# Tuning a minibinder against a bacterial proline dehydrogenase domain-containing protein

The surface this binder covers comprises a helix near the target's N-terminus, an exposed strand beside it, and a neighboring patch of strands and loops with both hydrophobic and charged side chains. The target is a bacterial proline dehydrogenase domain-containing protein, and the binder has 65 residues. All structures and binding effects here are computed, not measured.

Target sequence: MEDHRYTERTVETAVRLGHAHPGAVAVALQAYLHRTPADLERLVEAKVGIRLCKGAYSESGEIAYRKRGEVDAAFARLANRLLTSASYAMIATHDERLIQHLLKQIERVRRTPGTYEFQMLYGVRRELQRRLDAEGYRLRVYVPFGREWYPYLMRRIAERPANVRFFLESLARG

Starting binder: DDEFFDALIIIRTANNGTVELYFSAEDDMYYVVYIDADGDEVETEAFDPDADPEEPLLLALREYQ

Predicted complex (target, then binder):
């Protein structure tokens, strides 16, 4: 499977960089891949920050879960494990049920504030975003904008309230 | 519905910028991007996806620290 080659190299590189640059390295993992629990343990051992997403693309059933319920369960298991680890946790989802589950887990394990954040796209689940912000959770909001700006906008990271970057209306005029 | 397109690897620089690795399926290329502390993209370098991404990442890190 072609994706296994890219994923393995990415994880190996992140582990080496994590050891060489403690506290400075993060990597994205996709919950729907069967390999992700093993990759997460390797990255946690290297103290690499982890951005957990459900998944962006379809893969064969040999390497990925294909059913939404399976993906949701895998995401929850991985996020629960990540939240008990020393790695910085980035929970990238708009799924309110998963978020509510994880908020209970965060309280149960007494996860230290400032060691995790939620991540969402601008304009999606606005009421949920407002509730998380009002309750004081660290929330990073990405502004999707055209293909030319997509990598730029997704890289813009802001922390509320100290480091928050609000929607930039100028991007819509670009 | 929870689709994100984002960096594969992110390294924070000493001056609060980031060096980030991306893969573009459309271009079939890796991209190493430096983003400064203000969030502006400063530099982009593309390379063959069969190459080891570590060297380009470290080169960018040394240049933009």
């Amino acid at each position: 499977m072609e994706d296994h080659r890219y994923t393995e190299r990415t994880v190996e590189t992140a582990v080496r960089l994590g050891h060489a640059h403690p506290g400075a390295v993060a990597v994205a993992l996709q919950a729907y891949l069967h390999r992700t629990p093993a990759d997460l343990e390797r990255l946690v051992e290297a103290k690499v920050g982890i951005r957990l997403c459900k998944g962006a693309y379809s893969e064969s059933g040999e390497i990925a879960y294909r059913k939404r319920g399976e993906v949701d369960a895998a995401f929850a298991r991985l996020a629960n494990r990540l939240l008990t680890s020393a790695s910085y946790a980035m929970i990238a989802t708009h799924d309110e049920r998963l978020i509510q589950h994880l908020l209970k887990q965060i309280e149960r394990v007494r996860r230290t504030p400032g060691t995790y954040e939620f991540q969402m796209l601008y304009g999606v689940r606005r009421e949920l975003q407002r509730r998380l912000d009002a309750e004081g959770y660290r929330l990073r909001v990405y502004v999707p904008f055209g293909r030319e700006w997509y990598p730029y906008l997704m890289r813009r990271i802001a922390e509320r309230p100290a480091n928050v970057r609000f929607f930039l209306e100028s991007l819509a005029r670009g | 519905d929870d689709e994100f397109f984002d960096a594969l690897i992110i390294i924070r620089t000493a001056n609060n910028g980031t060096v980030e690795l991306y893969f573009s399926a459309e271009d079939d290329m890796y991209y190493v991007v430096y983003i400064d502390a203000d969030g502006d993209e400063v530099e982009t370098e593309a390379f063959d996806p069969d190459a080891d991404p570590e060297e380009p990442l470290l080169l960018a890190l040394r240049e933009y620290q």

In the starting model, binder Leu8, Ile10 and Arg12 form backbone hydrogen bonds with target Ala28, Ala26 and Ala24, pairing the two proteins strand to strand. The binder's helix lies against the target's helix, and its N-terminal loop reaches toward target Arg51, Lys54 and His94. Each candidate is made from, and compared with, the best design so far, called the parent.

## E3K+A7Y+A51V

E3K+A7Y+A51V is likely a wash. In the N-terminal loop, Tyr7 packs on target Val27, Ala28 and Arg51, which alanine hardly reached, and Lys3 keeps the contact with target Ala56. However, Val51 loses a backbone hydrogen bond to target Arg9, and the shifted pose takes binder Tyr22 off target Pro151. Gains and losses may cancel, and the parent stays.

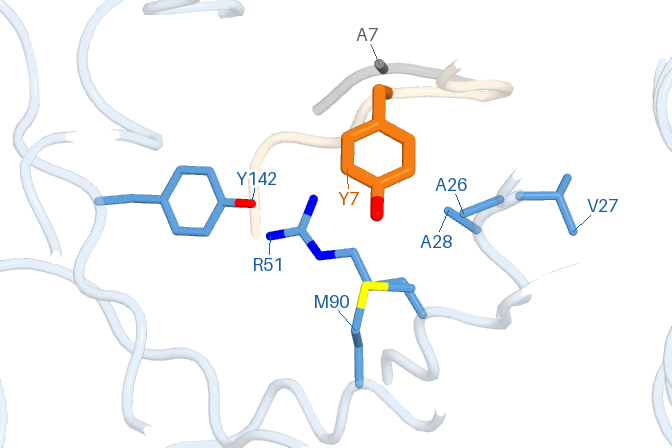
A7Y with target Val27, Ala28 and Arg51, showing the old side chain in gray, the new one in orange and target residues in blue. In every panel, a dashed line is a polar contact in that particular model; a bond that most other predictions lack is treated as absent in the text.

## E3D+F4Y+L8F+D52Y

The short version for E3D+F4Y+L8F+D52Y: likely worse binding. Binder Phe4 sits among target Arg51, Ala92, His94, Gln119, Met120 and Leu121, whereas Tyr4 only grazes Leu121. Tyr52 trades a salt bridge with target Arg16 for contacts with Arg9, Thr10 and Thr13. Phe8 keeps the strand pairing, but Asp3 makes only faint contacts, and binder Asp2 and Asp6 stop packing on target Lys54 and Arg51. These combined losses may explain the decline.

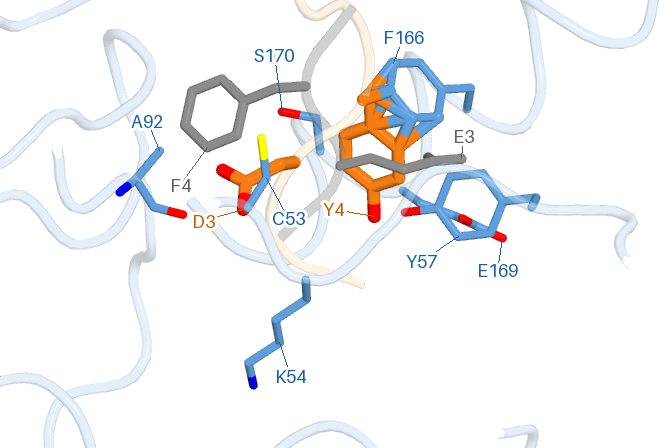
F4Y and E3D with target Cys53, Lys54, Tyr57 and Ala92.

## D2S+F4Y+Y22F+D27Y

On this prediction, D2S+F4Y+Y22F+D27Y would make binding no different. Ser2 gives up the salt bridge to target Lys54 and hydrogen bonds to Thr93 and His94. Tyr4 again loses its packing, Phe22 leaves target Pro151, and position 27 remains free of contacts. The contacts do not explain the tie, but it suggests that this loop arrangement is dispensable.

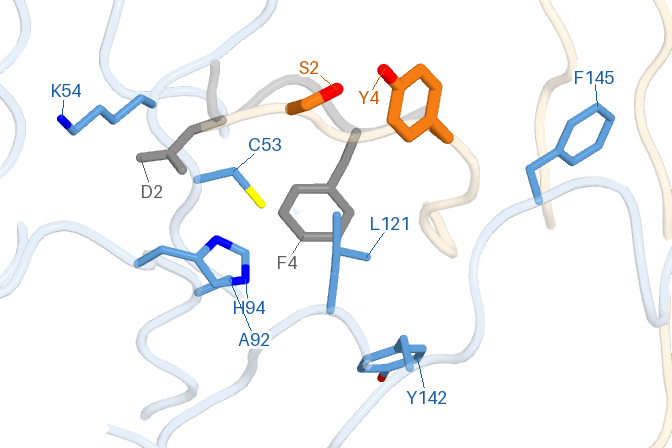
F4Y and D2S with target Lys54, Ala92, His94 and Leu121.

## F5V+L8Y+I9Y+I10M

The predicted effect of F5V+L8Y+I9Y+I10M is strongly unfavorable, and the model cannot place the binder reliably. Phe5 only brushes target Tyr57 in the parent, but the other replacements all fall in the pairing strand. Binder Ile9 rests on target Thr10, Thr13 and Ala14, where a tyrosine ring may not fit, though no replacement is isolated.

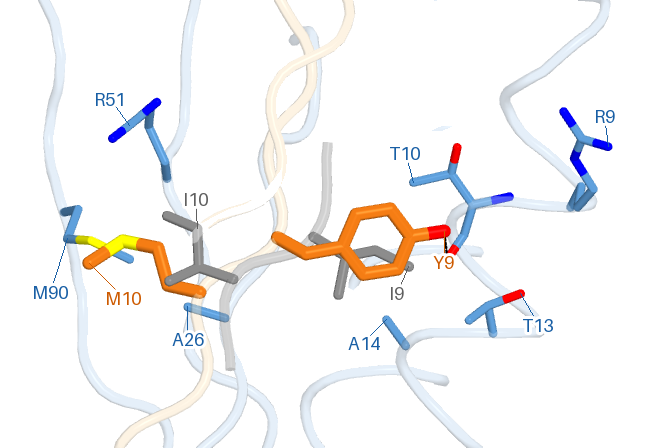
I9Y and I10M with target Thr10, Thr13, Ala14 and Ala26.

## I10V+E20D+M29K

With I10V+E20D+M29K, predicted binding improves over the parent. Valine, like isoleucine, is β-branched and suits a strand, and Val10 keeps the backbone bond to target Ala26. Positions 20 and 29, in the binder's second and third strands, have no lasting target contact before or after. The pose shifts, bringing binder Glu3 onto target Gly55 and Tyr22 off Pro151. The contacts offer no clear cause for the gain. This candidate becomes the parent.

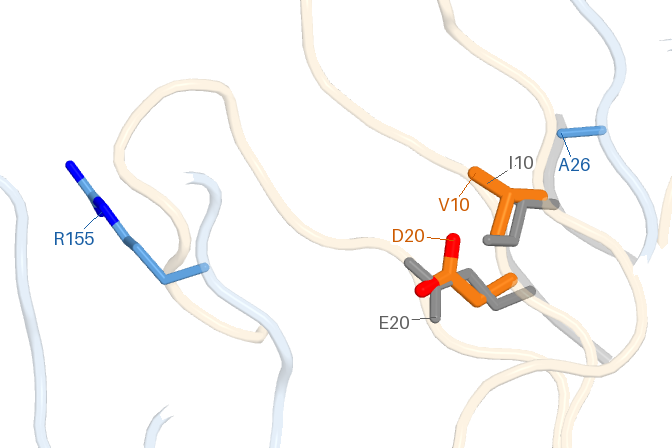
I10V and E20D with target Ala26 and Arg155.

## Y22M+D27E+E41T+P53I

Variant Y22M+D27E+E41T+P53I has higher predicted affinity than the parent. In the binder's helix, Ile53 packs on target Thr13 as well as Arg9, which proline already touched. Glu27, one carbon longer than aspartate, forms a salt bridge with target Arg147, previously the partner of binder Glu41. Thr41 packs on target Tyr150, while Met22 lets go of it.

As the pose shifts, binder Leu8, Phe23 and Tyr30 also engage target Glu2, though some contacts with target Tyr6, Arg9 and Gly55 disappear. Broader helix packing and the rearranged partners may both help. All four replacements carry into the new parent.

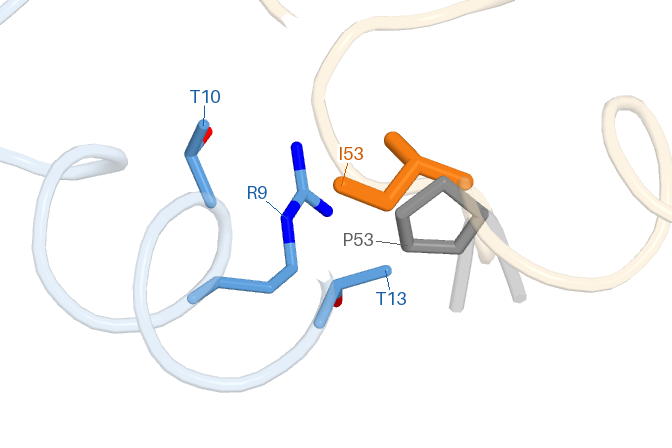
P53I with target Arg9, Thr10 and Thr13.

## D2Q+E3I+V10I+D50W

D2Q+E3I+V10I+D50W is likely a wash. Gln2 leaves target Lys54 for Ala56 and Tyr57, but binder Asp1 takes over the salt bridge, a plausible compensation. Ile3 adds packing on target Ala92, Thr93, His94 and Leu121, while Trp50 loses a hydrogen bond to target Tyr6. Ile10 keeps the strand pairing. The parent is retained.

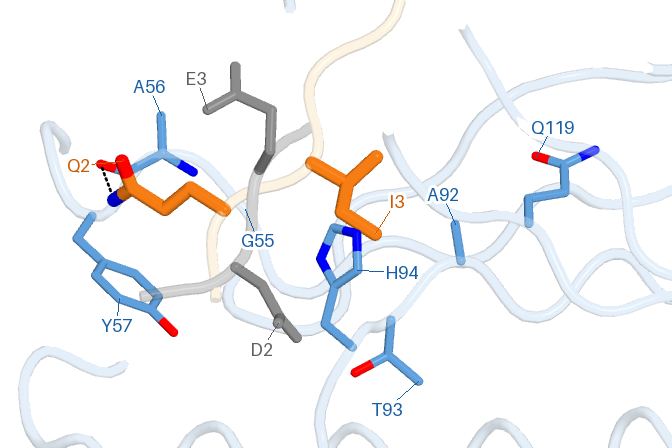
D2Q and E3I with target Ala56, Tyr57, Ala92 and His94.

## E3L+F5Y+V10I+I11T

The short version for E3L+F5Y+V10I+I11T: likely much worse binding. In the parent, strand residue Ile11 packs on target Leu17 and Val25, and the smaller, polar threonine hardly reaches them. Losing that hydrophobic fit is a plausible cause. Position 5 also moves from target Arg51, Ala92 and Tyr142 to Leu153, Leu3 finds no partner, and contacts with target Glu2 are lost, although Ile10 stays paired.

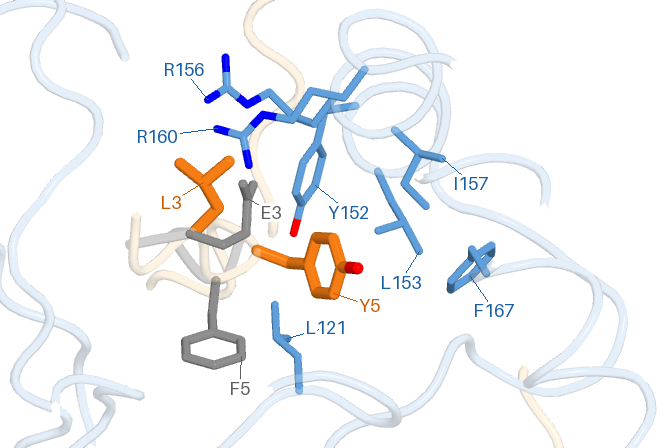
F5Y and E3L with target Leu121, Tyr152 and Leu153.

## F4M+A7F+Y30F+A37L

On this prediction, F4M+A7F+Y30F+A37L would make binding weaker. Met4 gains packing on target Ala92, Gln119, Met120, Leu121 and Tyr142. It also bonds through its backbone to target Arg51, as Ala7 did, while Phe7 packs on Val27 and Arg51. Lacking a hydroxyl, Phe30 loses hydrogen bonds to target Glu2 and Arg9 and settles on Tyr6. Leu37 remains peripheral. The cause is unclear, but richer loop packing does not ensure a better prediction.

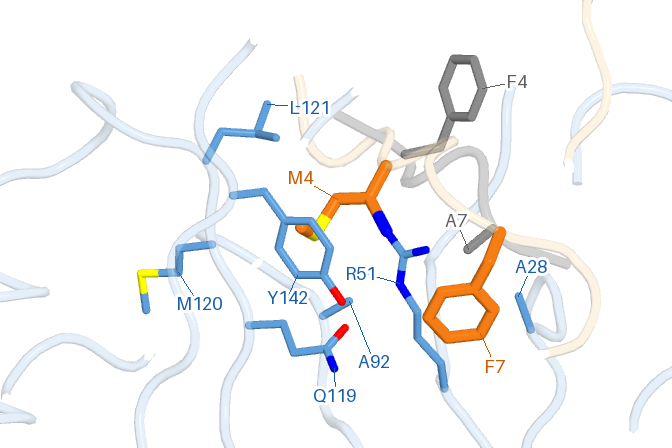
F4M and A7F with target Arg51, Ala92, Leu121 and Tyr142.

## E3F+F4K+I11L

The predicted effect of E3F+F4K+I11L is neutral. Phe3 spreads across a target patch including Cys53, Ala92, His94, Leu121 and Tyr142, where glutamate only grazed Leu121. Lys4, like the parent's Phe4, makes little contact. Leu11 preserves packing on target Leu17 and Val25, so a similar hydrophobic side chain seems acceptable in this combination.

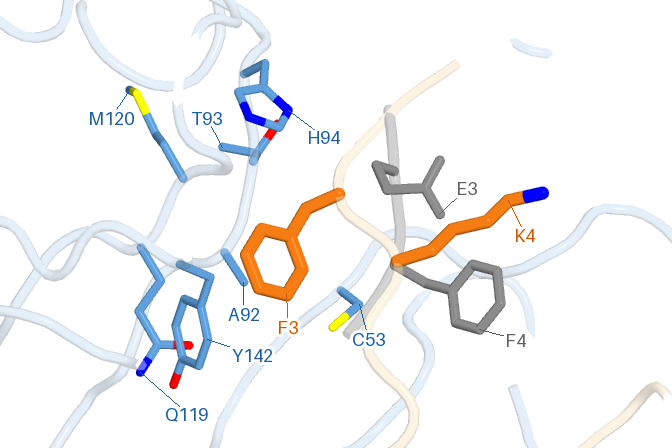
E3F and F4K with target Cys53, Ala92, His94 and Tyr142.

## F4D+F5Y+A37Q+E54Q

With F4D+F5Y+A37Q+E54Q, predicted binding deteriorates relative to the parent. In the binder's helix, Glu54 packs on target Thr13 and forms a salt bridge with Arg16, whereas neutral Gln54 offers only a hydrogen bond to Arg16. That weaker pairing may contribute. Asp4, Tyr5 and Gln37 also lack lasting contacts, and binder Thr41 leaves target Tyr150 as the pose shifts.

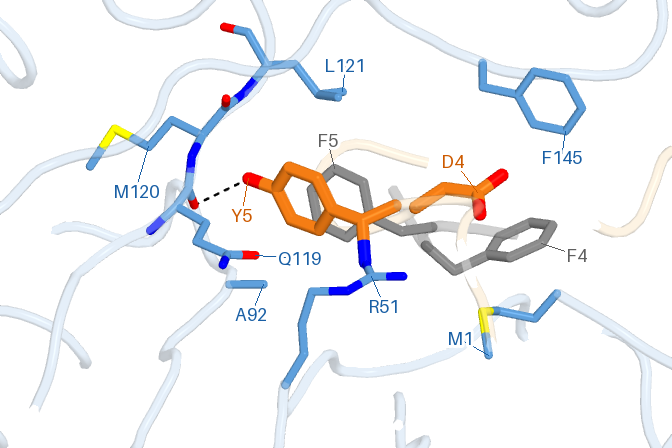
F5Y and F4D with target Arg51, Ala92 and Leu121.

## E3L+A7S+I11T+L57F

Variant E3L+A7S+I11T+L57F has far lower predicted affinity than the parent. Thr11 touches target Ala24 in place of Leu17 and Val25, and Ser7 loses the backbone bond to target Arg51. The shift also puts binder Arg12 near the like charge of target Arg140. Phe57 packs on target Leu17 and Leu3 bonds to His94, without rescuing the design. Both I11T candidates fare very poorly, though both also carry E3L.

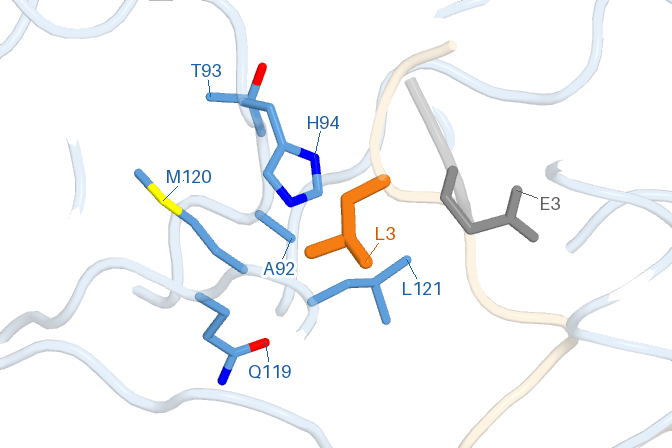
E3L with target Ala92, His94 and Leu121.

## V10I+F23L+Y30Q+D50M

V10I+F23L+Y30Q+D50M is likely a major setback, with no dependable pose. In the parent, Phe23 packs on target Met1 and Glu2, Tyr30 hydrogen-bonds to Glu2 and Arg9, and Asp50 to Tyr6. Replacing all three may undermine the hold on the target's N-terminal region, or the binder's own fold. V10I is a weaker suspect, having appeared in a neutral candidate.

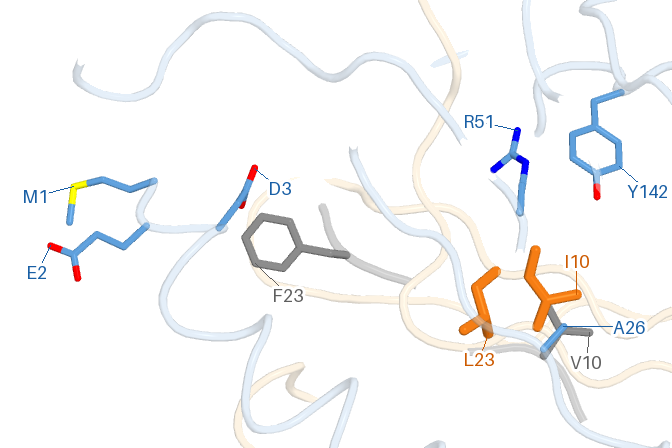
V10I and F23L with target Met1, Glu2 and Ala26.

## D1V+D2I+R12G

The short version for D1V+D2I+R12G: likely much worse binding, and no reliable placement. Asp1 has no lasting contact in the parent. Isoleucine cannot reproduce Asp2's salt bridge with target Lys54, but earlier candidates tolerated serine and glutamine there. That points tentatively to R12G: binder Arg12 packs on and pairs with target Ala24, and flexible glycine may fray the strand.

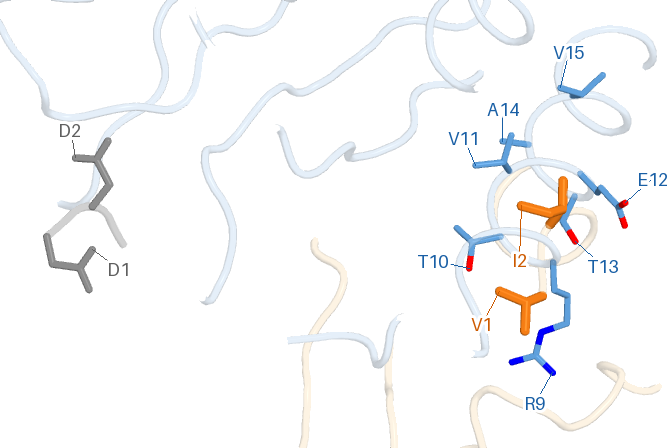
D2I and D1V, laid onto the parent's pose, with target residues Arg9 through Val15.

## I11L+A25M+A37Y

On this prediction, I11L+A25M+A37Y would make binding much weaker. Yet Leu11 still packs on target Leu17 and Val25, Met25 gains a contact with target Met1, and Tyr37 loses only a faint touch on Arg160. The contacts do not account for the drop. Since I11L was tolerated earlier, the bulkier loop residues are possible causes.

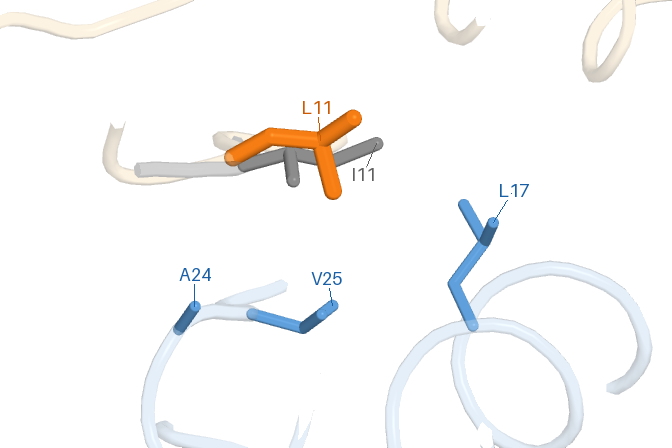
I11L with target Leu17, Ala24 and Val25.

## F5S+Y30F+I53L

The predicted effect of F5S+Y30F+I53L is neutral. Ser5 gives up packing on target Arg51, Ala92 and Tyr142, and Leu53 keeps target Arg9 but loses Thr13. Phe30 again trades its hydrogen bonds for packing on target Tyr6. A new salt bridge between binder Asp28 and target Arg5 may help compensate. Neither the Phe5 ring nor the Tyr30 hydroxyl appears essential.

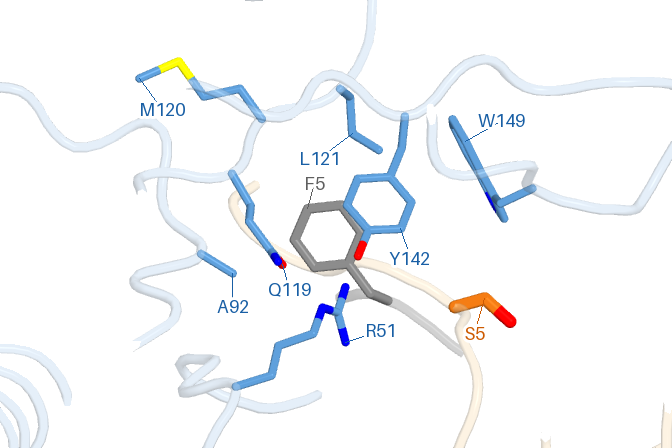
F5S with target Arg51, Ala92, Tyr142 and Trp149.

## L8D+I11R+I53V

With L8D+I11R+I53V, predicted binding deteriorates sharply, and the binder has no trustworthy pose. Two hydrophobic residues of the pairing strand become charged: Leu8, which packs on target Met1 and Glu2, and Ile11, which covers Leu17 and Val25. Burying those charges would probably be costly. The shorter Val53 may also reach target Arg9 and Thr13 less well.

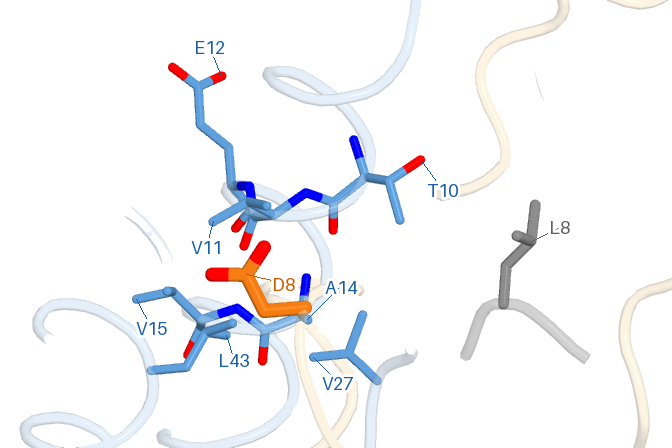
L8D, laid onto the parent's pose, with target Thr10, Val11, Ala14 and Val27.

## F4K+F5E+A7P+N16G

Variant F4K+F5E+A7P+N16G has a predicted affinity similar to the parent's. Glu5 moves to target Pro144, Phe145 and Glu148, despite sharing the last one's charge. Pro7 loses the backbone bond to target Arg51, while Lys4 and Gly16, like their predecessors, make little or no contact. The tie again suggests an adaptable N-terminal loop, and the parent stays.

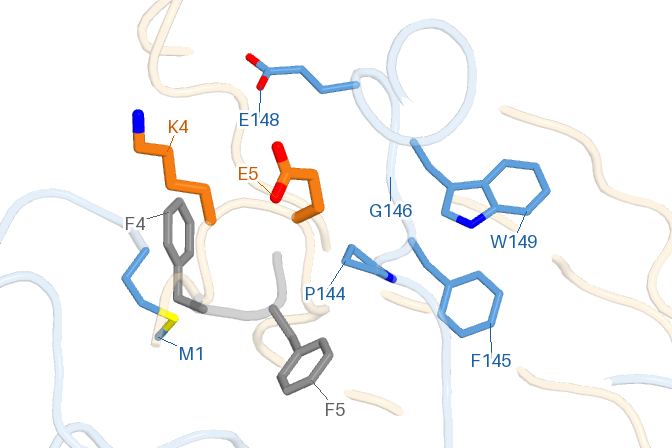
F5E and F4K, with the parent laid onto the new pose, beside target Pro144, Phe145 and Glu148.

## The resulting design

The best design combines I10V+E20D+M29K with Y22M+D27E+E41T+P53I. It is predicted to bind better than the starting binder, with a confidently modelled interface.

Final binder: DDEFFDALIVIRTANNGTVDLMFSAEEDKYYVVYIDADGDTVETEAFDPDADIEEPLLLALREYQ

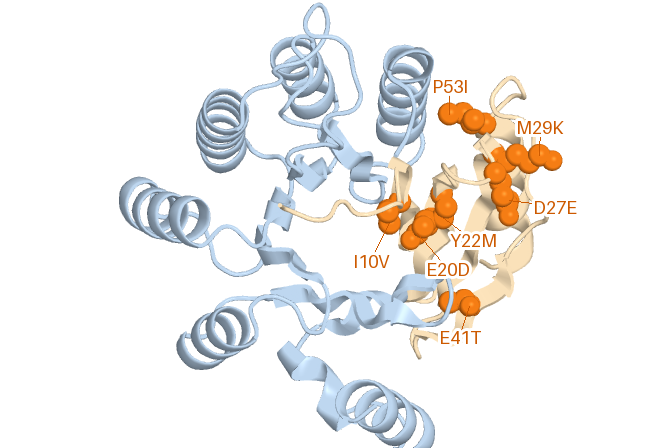
The final complex, with the target in pale blue, the binder in pale orange and side chains that differ from the start as orange spheres.

## What this target wants from a binder

The predictions favor an intact strand at binder positions 8 to 12, paired with target Ala28, Ala26 and Ala24. Its preferred side chains are leucine at 8, isoleucine at 9 against the target helix, valine or isoleucine at 10, an isoleucine-like hydrophobe at 11 over target Leu17 and Val25, and arginine at 12.

Around that strand, the favored design has an aliphatic residue at 53 against target Arg9 and Thr13, glutamates at 54 and 27 for target Arg16 and Arg147, and threonine at 41 on target Tyr150. Aromatic rings at 23 and 30 meet the target's N-terminal region. The binder's own N-terminal loop accepts varied chemistry, and extra packing there brings no predicted gain.

The predictions argue against aromatic or charged residues at 8, tyrosine at 9, polar or charged residues at 11, glycine at 12, and larger side chains at 37. Because every replacement comes with others, these preferences remain inferences from combinations.